A binder must give a protein surface something better than the water it displaces. On the DUF86 domain-containing protein from Rhizobiaceae, the site in question is largely helical and mixes nonpolar side chains with arginines and aspartates. Covering nonpolar groups is generally favourable, whereas burying a charge is costly unless it finds a partner, and here a nanobody has to deal with both.

The target sequence is: MNSDRIRYLLDRIERAASEAKTMIETVDKAAFLDDIVVQRAVGMSLLMASEAAAQLIKLSPEFVAEHPDIPWNAIRGMRNRIAHEYFDINLERVWDTVKTDVPDLLSRLYLLRNWRAQGE

The starting nanobody is: QVQLVESGGGVVQTGDSLMLSCTVSGHSFSKRAAGWFRQTPRKQREFVAAISPSGSSTIYGNSVKGRFTVSRDNAKNMVYLRMNSLKPEDTAVYFCAVTALLGIDIDDEDEYFYWGQGTQVTVSS

Computed backbone of the complex, before any changes:
């Protein structure tokens, strides 16, 4: 029952994060900083990942506590920065986030899903 | 890949000083705030100290203010915690951590994405 909703929310986080990563794979930093369409697409994908993480934290604090290797609260915190500081957000930090923090998150989510498929 | 390794823990006496070091891998360290947290077996993890990416701002937990000093060396990818006037209550596992690149509030545990494995500090009476 909750496991189906947890799986759905995990999939939403992973999909949104993967889309952000994909959107910038073929552009360099200078191109990203000059392209408002890509900037807004990436920002929306990060917001979607953050919202799904917020929903998962509310749905199952127990699941979140069992998986401390995922930075649930840091992912949720992106929502506030994107939603409330969007004109003041440092686009270079967004770029660096998608190039560095997002791939690390995806690796951790992959291990979590793969572990559950084997053990559950 | 951001990895953190703490060192410098050990057993000391009440009133002693000790310096913890944390090495942070990767080229993004200078863009991240760094922090120290501590954990005892019976308590929730406690904020100890944090330092802004440039090193220009520091924040301390109330229980360590005036006794501990956090500093960083961005050229060496290092963050430090100098602990003076140690008390038995300071006994804990000390963790080094750095924020996500979008993180702003450097005293908030929820802003920290990468964590070390911890180093034990034990203060004997």
């Amino acid at each position: 029952m909750n496991s189906d909703r947890i799986r759905y929310l995990l999939d939403r986080i992973e999909r949104a994060a993967s889309e952000a990563k994909t959107m910038i794979e073929t552009v360099d930093k200078a191109a990203f900083l000059d392209d408002i369409v890509v900037q807004r697409a990436v920002g929306m994908s990060l917001l979607m990942a953050s919202e799904a993480a917020a929903q998962l934290i509310k749905l199952s604090p127990e699941f979140v506590a069992e998986h401390p290797d995922i930075p649930w609260n840091a992912i949720r915190g992106m929502r506030n920065r994107i939603a409330h500081e969007y004109f003041d957000i440092n686009l270079e930090r967004v770029w660096d986030t998608v190039k560095t923090d997002v791939p690390d998150l995806l690796s951790r989510l992959y291990l979590l899903r793969n572990w559950r498929a084997q053990g559950e | 890949q951001v990895q953190l390794v703490e060192s410098g823990g050990g057993v000391v006496q009440t009133g002693d000083s000790l310096m913890l070091s944390c090495t942070v891998s990767g080229h993004s360290f200078s863009k991240r705030a760094a922090g120290w947290f501590r954990q005892t077996p019976r308590k929730q993890r406690e904020f100890v100290a944090a330092i802004s990416p440039s090193g220009s701002s520091t924040i301390y937990g109330n229980s360590v203010k005036g006794r501990f000093t956090v500093s960083r060396d961005n050229a060496k990818n290092m963050v430090y915690l100098r602990m003076n006037s140690l008390k038995p209550e300071d006994t804990a596992v000390y963790f080094c951590a750095v924020t996500a690149l979008l993180g702003i509030d450097i005293d908030d545990e929820d802003e920290y994405f990468y964590w070390g494995q911890g180093t034990q500090v034990t203060v004997s009476s």

Numbering runs sequentially along each chain, without an antibody scheme. All structures and changes in binding come from computation, not from experiment. Each mutant is built on, and compared with, the best design so far, called the template.

At the outset, the nanobody's K31 and R32 in CDR1 form salt bridges with target D96 and D101, respectively. The other contacts come from its CDR3 loop, where the mutations lie.

The first mutation, E111D, shortens a binder side chain that forms a salt bridge with target R81. Predicted binding is essentially unchanged, and the template stays. Aspartate keeps the bridge and binder D105 gains one to the same arginine, while binder Y114 loses its packing against target D104. Either length of acid appears acceptable.

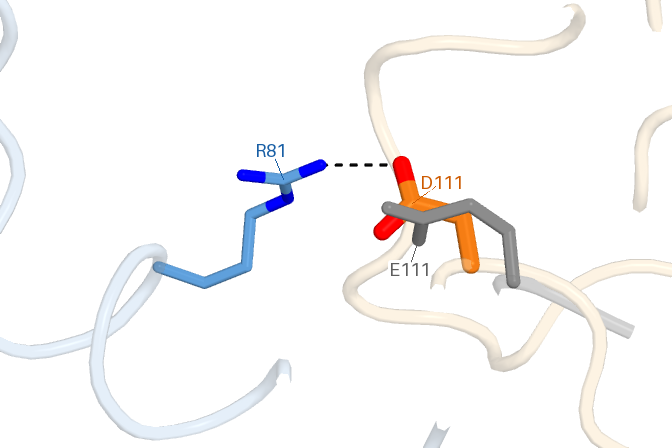
E111D beside target R81, with the old side chain gray, the new one orange and target residues blue. In every panel, a dashed line is a polar contact in that particular model; the text counts only contacts that most of the models share.

F113H replaces a phenyl ring that rests against target P71, A74 and D101. The mutant underperforms in silico and is set aside. It cannot be placed reliably on the target, so its contacts are unknown, but a smaller, more polar ring plausibly suits the proline and alanine less well.

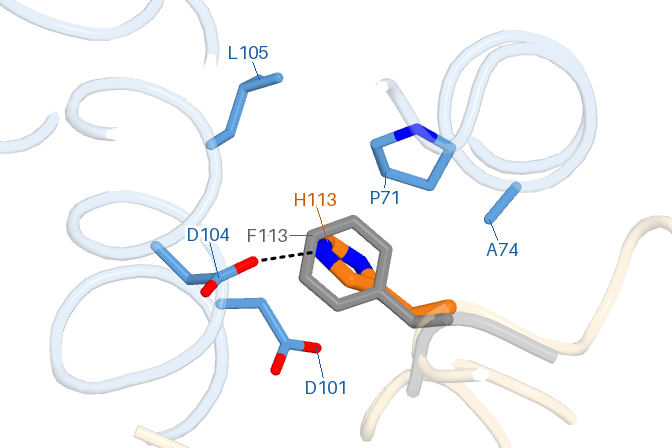
F113H with target P71, A74, D101, D104 and L105.

G103L and E111L are made together, at a glycine whose backbone hydrogen-bonds to target R93 and at the glutamate paired with target R81. Predicted affinity rises, and the double mutant becomes the template. L103 lies against target A74, M78 and R81, while L111 only grazes target A74. Both old polar contacts go, but binder K31 and L102 gain backbone hydrogen bonds with target R93 and T97, respectively, and binder I104 meets target R93. Added nonpolar burial is a likely reason, although neither mutation can be credited alone.

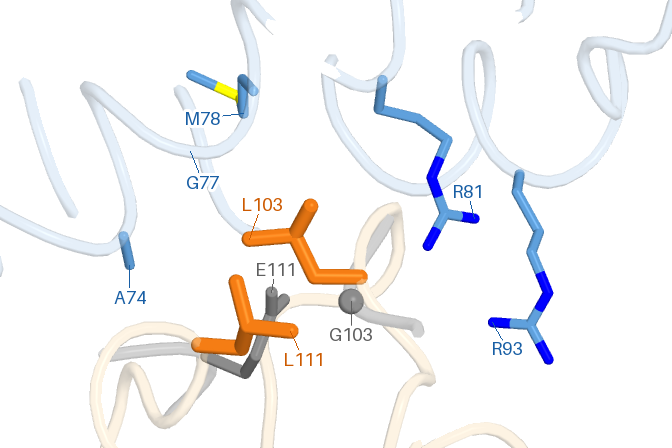
G103L and E111L with target A74, G77, M78, R81 and R93.

L103M exchanges the leucine on target A74, M78 and R81 for an unbranched side chain of similar size. The two designs come out about level in the prediction, and leucine is retained. Methionine still covers target M78 and R81 and touches G77 in place of A74, suggesting that this patch accepts more than one hydrophobic shape.

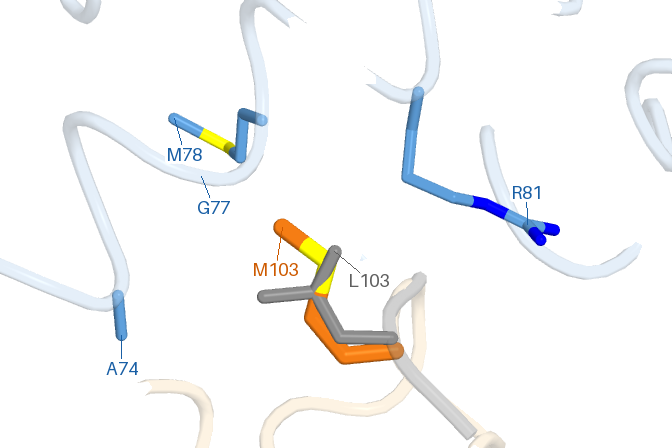
L103M with target A74, G77, M78 and R81.

In the template, binder D105 forms a salt bridge with target R81, and D105W puts an indole in its place. Predicted binding is reduced, so the aspartate stays. Tryptophan finds no consistent contact with the target, and binder Y114 ceases to pack against target D104. The mutant seems to surrender a charge pair for nothing in return.

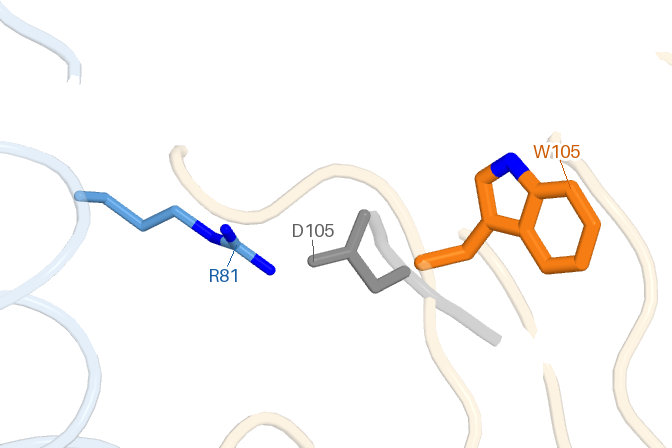
D105W beside target R81.

The next mutant combines A100R, at an alanine in marginal contact with target D101, and F113Y, at the ring lying on target P71, A74 and D101. It comes out far behind in the prediction and is dropped. No dependable bound arrangement emerges to explain why. The arginine's bulk or the tyrosine's hydroxyl may be hard to accommodate, but their effects cannot be separated.

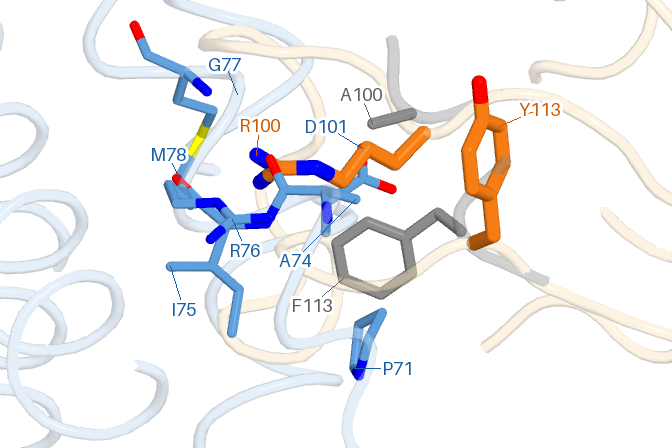
A100R and F113Y laid onto the template's pose, with target P71, A74, I75, R76, G77, M78 and D101.

L101A trims a leucine that touches target D96, T100 and D101 and makes backbone hydrogen bonds with target R93 and D101. This mutation is expected to help and is carried forward. Alanine preserves both hydrogen bonds and the contact with D96. In addition, binder K31 gains a salt bridge with target E92, and binder A100 settles against target D101. The useful part of this residue is probably its backbone, with a large hydrocarbon group ill suited to such polar neighbours.

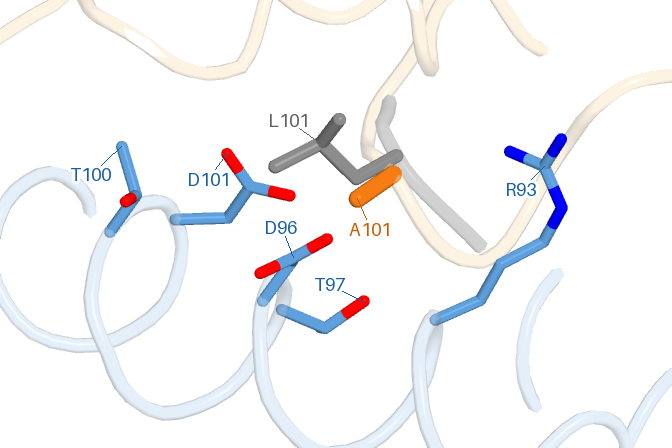
L101A with target R93, D96, T97, T100 and D101.

F113W enlarges the ring that contacts target P71, A74 and D101. The mutant outperforms the template in silico and replaces it. Tryptophan keeps those partners and extends to target I75, M78 and L105, adding a hydrogen bond to target D104 and a backbone hydrogen bond with target R108. An indole appears to match this mixed surface, offering a broad face to the nonpolar residues and an NH group to the carboxylate.

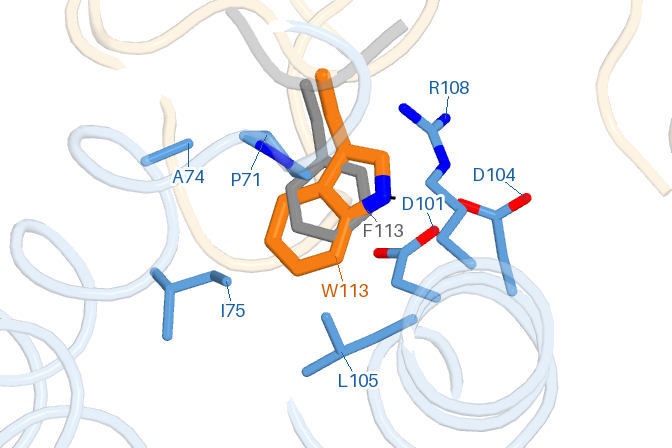
F113W with target P71, A74, I75, D101, D104, L105 and R108.

The adjacent binder residue, Y114, hydrogen-bonds to target D101 and lies against both D101 and D104. With Y114Q, predicted affinity falls sharply, and tyrosine is kept. Glutamine forms hydrogen bonds with target D104 and R108, but the ring's packing disappears, as do the contacts of binder A100 with target D101 and binder W113 with target R108. New hydrogen bonds, which must compete with water, apparently do not repay these losses.

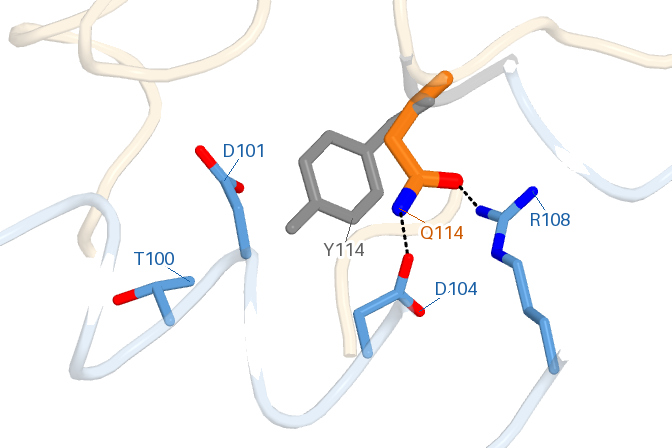
Y114Q with target T100, D101, D104 and R108.

L102K introduces a charge where leucine sits among target M78, R81, I82, I89 and T97, with a backbone hydrogen bond to T97. The mutation is expected to hurt severely and is not adopted. The modelled complex is too uncertain to yield contacts. A reasonable inference is that an ammonium group is costly in a largely hydrophobic setting bordered by arginine.

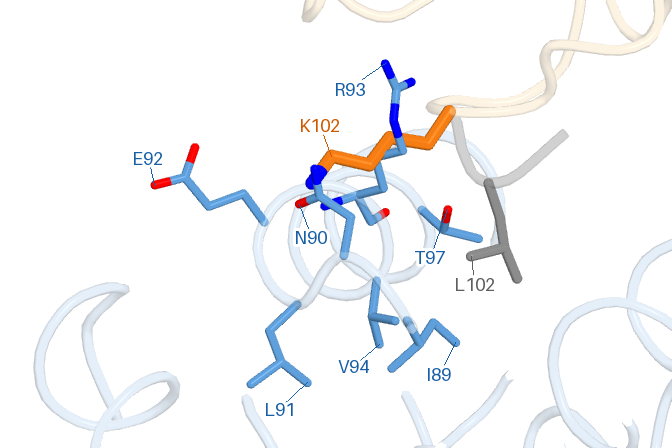
L102K laid onto the template's pose, with target I89, N90, L91, E92, R93, V94 and T97.

D110H alters an aspartate that touches and hydrogen-bonds to target N73, while its main chain bonds to that of target A74. Predicted affinity hardly moves, leaving the template in place. Histidine loses the hydrogen bond to N73 but retains the packing and the main-chain link, so the lost bond probably contributes little.

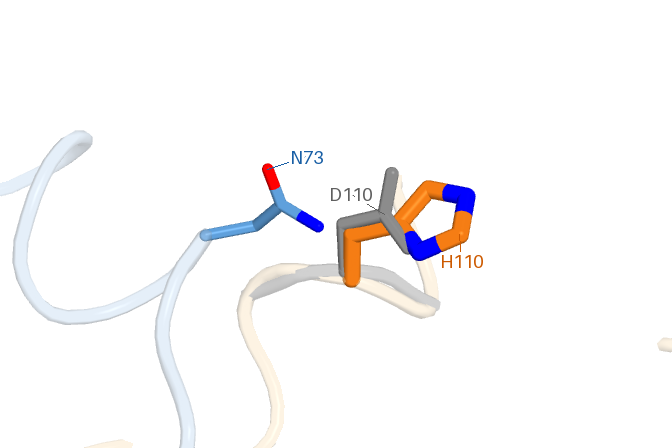
D110H beside target N73.

W113M substitutes a flexible chain for the indole that spans target P71, A74, I75, M78, D101 and L105 and bonds to D104. The mutant comes out behind in the prediction, and tryptophan remains. Methionine touches target P71, D101 and D104 and keeps the backbone bond with R108, but no longer packs against A74, I75, M78 or L105. Hydrophobicity seems insufficient without the indole's breadth and hydrogen bond.

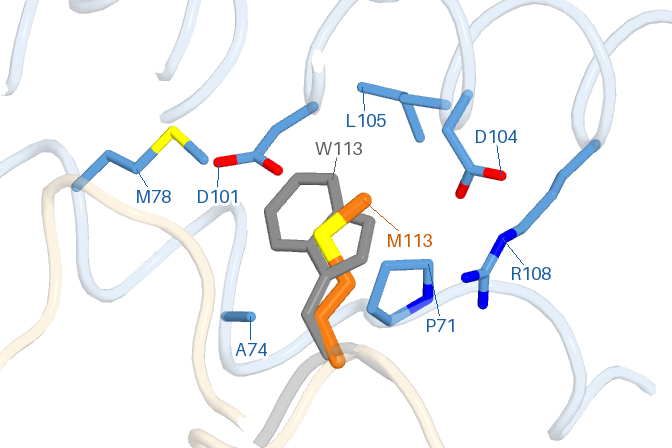
W113M with target P71, A74, M78, D101, D104, L105 and R108.

D110S returns to the aspartate that engages target N73 and the backbone of A74. Predicted binding is much the same, and the template is unaltered. Serine still rests against N73, though it makes neither hydrogen bond. With acidic, aromatic and small polar residues faring alike, this position appears permissive.

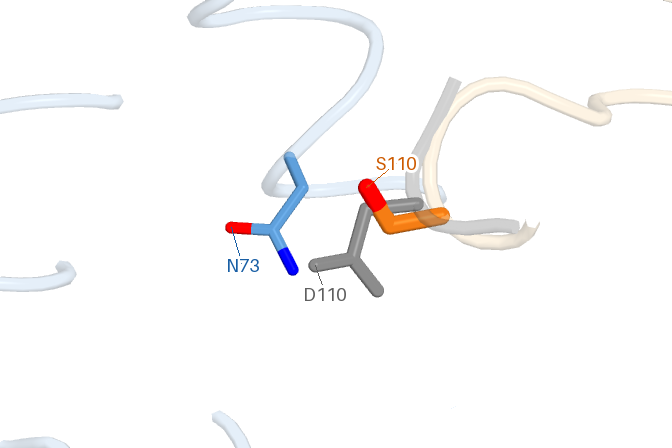
D110S beside target N73.

L111H places a polar ring where leucine only brushes target N73, A74 and G77. Predicted binding is improved, and this mutant becomes the template. Histidine itself makes just glancing contact with target A74, G77 and R81. Elsewhere, binder L102 gains a backbone hydrogen bond with target R81 and contact with R93, and binder L103 gains packing against R81. Binder K31 and A101 lose their backbone bonds with target R93, and binder A100 its packing on target D101. The benefit may be indirect, as the contacts give no clear explanation.

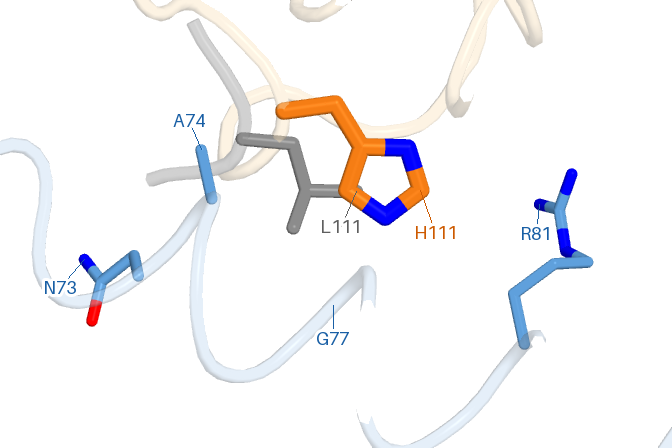
L111H with target N73, A74, G77 and R81.

A101R lengthens the alanine that touches target D96 and has a backbone hydrogen bond with target D101. The mutant underperforms by a wide margin in silico and is discarded. Arginine does form a salt bridge with D96, but it also lies against the like charge of target R93, and binder L102 and L103 lose their newly gained contacts. Repulsion and crowding probably outweigh the ion pair, consistent with the earlier preference for alanine over leucine.

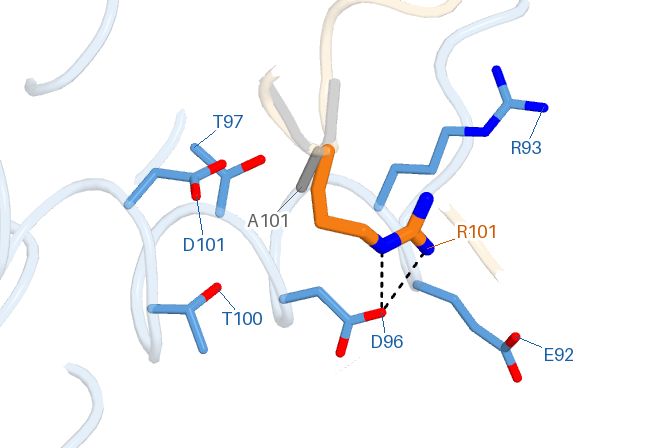
A101R with target E92, R93, D96, T97, T100 and D101.

W113G removes the side chain that covers target P71, A74, I75, M78, D101 and L105. Predicted affinity falls steeply, and the template stands. Glycine scarcely reaches P71 and A74, the nanobody shifts on the target, and binder D110 loses its packing on target N73 and its main-chain bond with A74. The indole therefore seems to help position the loop as well as bury surface.

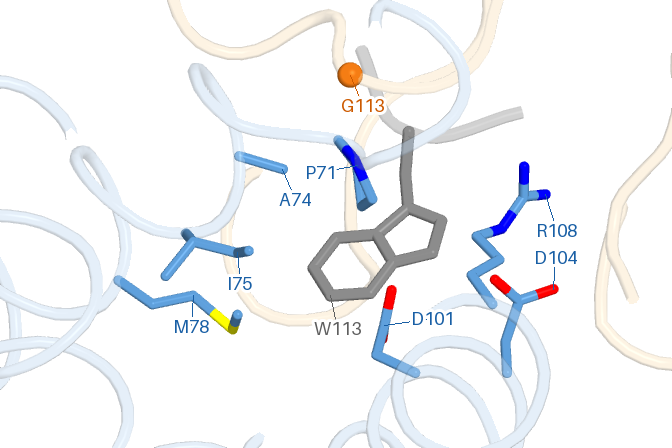
W113G with target P71, A74, I75, M78, D101, D104 and R108.

D105P exchanges the aspartate paired with target R81 for proline. Predicted binding is greatly reduced, so the mutation is not kept. Proline has no lasting contact with the target, although binder L102 gains contacts with target T97 and binder I104 with target R81. As with tryptophan here, the missing salt bridge is a likely cause, perhaps compounded by proline's restriction of the backbone.

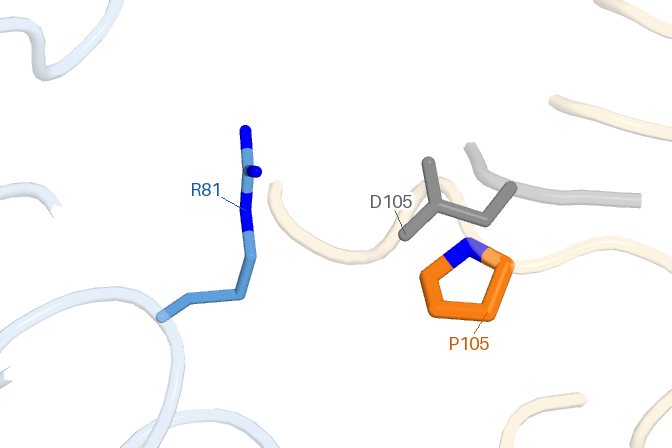
D105P beside target R81.

Y114N puts a short amide in place of the tyrosine that bonds to target D101 and covers D101 and D104. The mutation is expected to hurt, and tyrosine again stays. Asparagine only skims target D101, D104 and R108, and a new hydrogen bond from binder R32 to target T100 does not make up the difference. Both amide substitutions suggest that the phenolic ring supplies useful reach and packing.

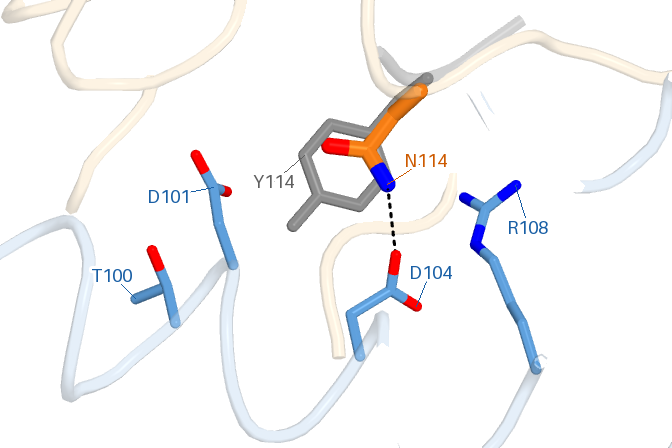
Y114N with target T100, D101, D104 and R108.

The best design overall carries L101A, G103L, E111H (by way of leucine) and F113W. It comes out far ahead of the starting nanobody in the prediction, and its interface is modelled with confidence.

Its sequence is: QVQLVESGGGVVQTGDSLMLSCTVSGHSFSKRAAGWFRQTPRKQREFVAAISPSGSSTIYGNSVKGRFTVSRDNAKNMVYLRMNSLKPEDTAVYFCAVTAALLIDIDDEDHYWYWGQGTQVTVSS

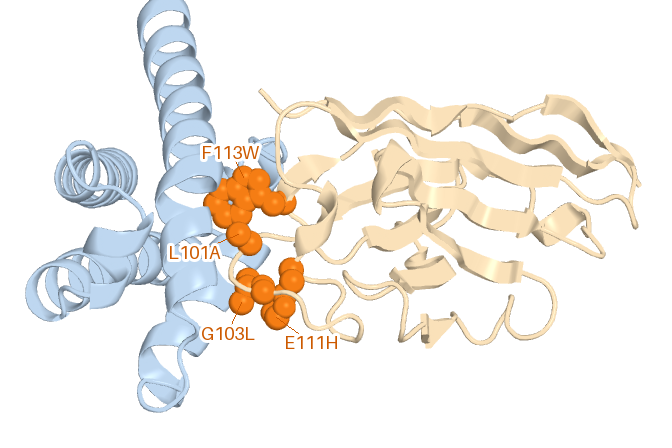
The whole final complex, with the target pale blue, the binder pale orange and side chains that differ from the start as orange spheres.

The predictions favour a binder that covers this target's nonpolar patches while pairing with the charges around them. Tryptophan is the best residue tried at binder position 113, reaching target P71, A74, I75, M78 and L105 and bonding to D104. Binder L102 lies on target M78, I82 and I89, and leucine or methionine at binder position 103 covers target M78 and R81. Around these, the favoured design keeps an aspartate at 105 for target R81, a tyrosine at 114 for target D101 and D104, and the CDR1 salt bridges, whose contribution is untested.

Binder position 101 does best with a small side chain, 111 prefers histidine to leucine for unclear reasons, and 110 tolerates variety. The changes to avoid, according to the predictions, are smaller side chains at 113, amides at 114, loss of the acid at 105, and positive charge at 101 or 102, even where a target carboxylate is within reach.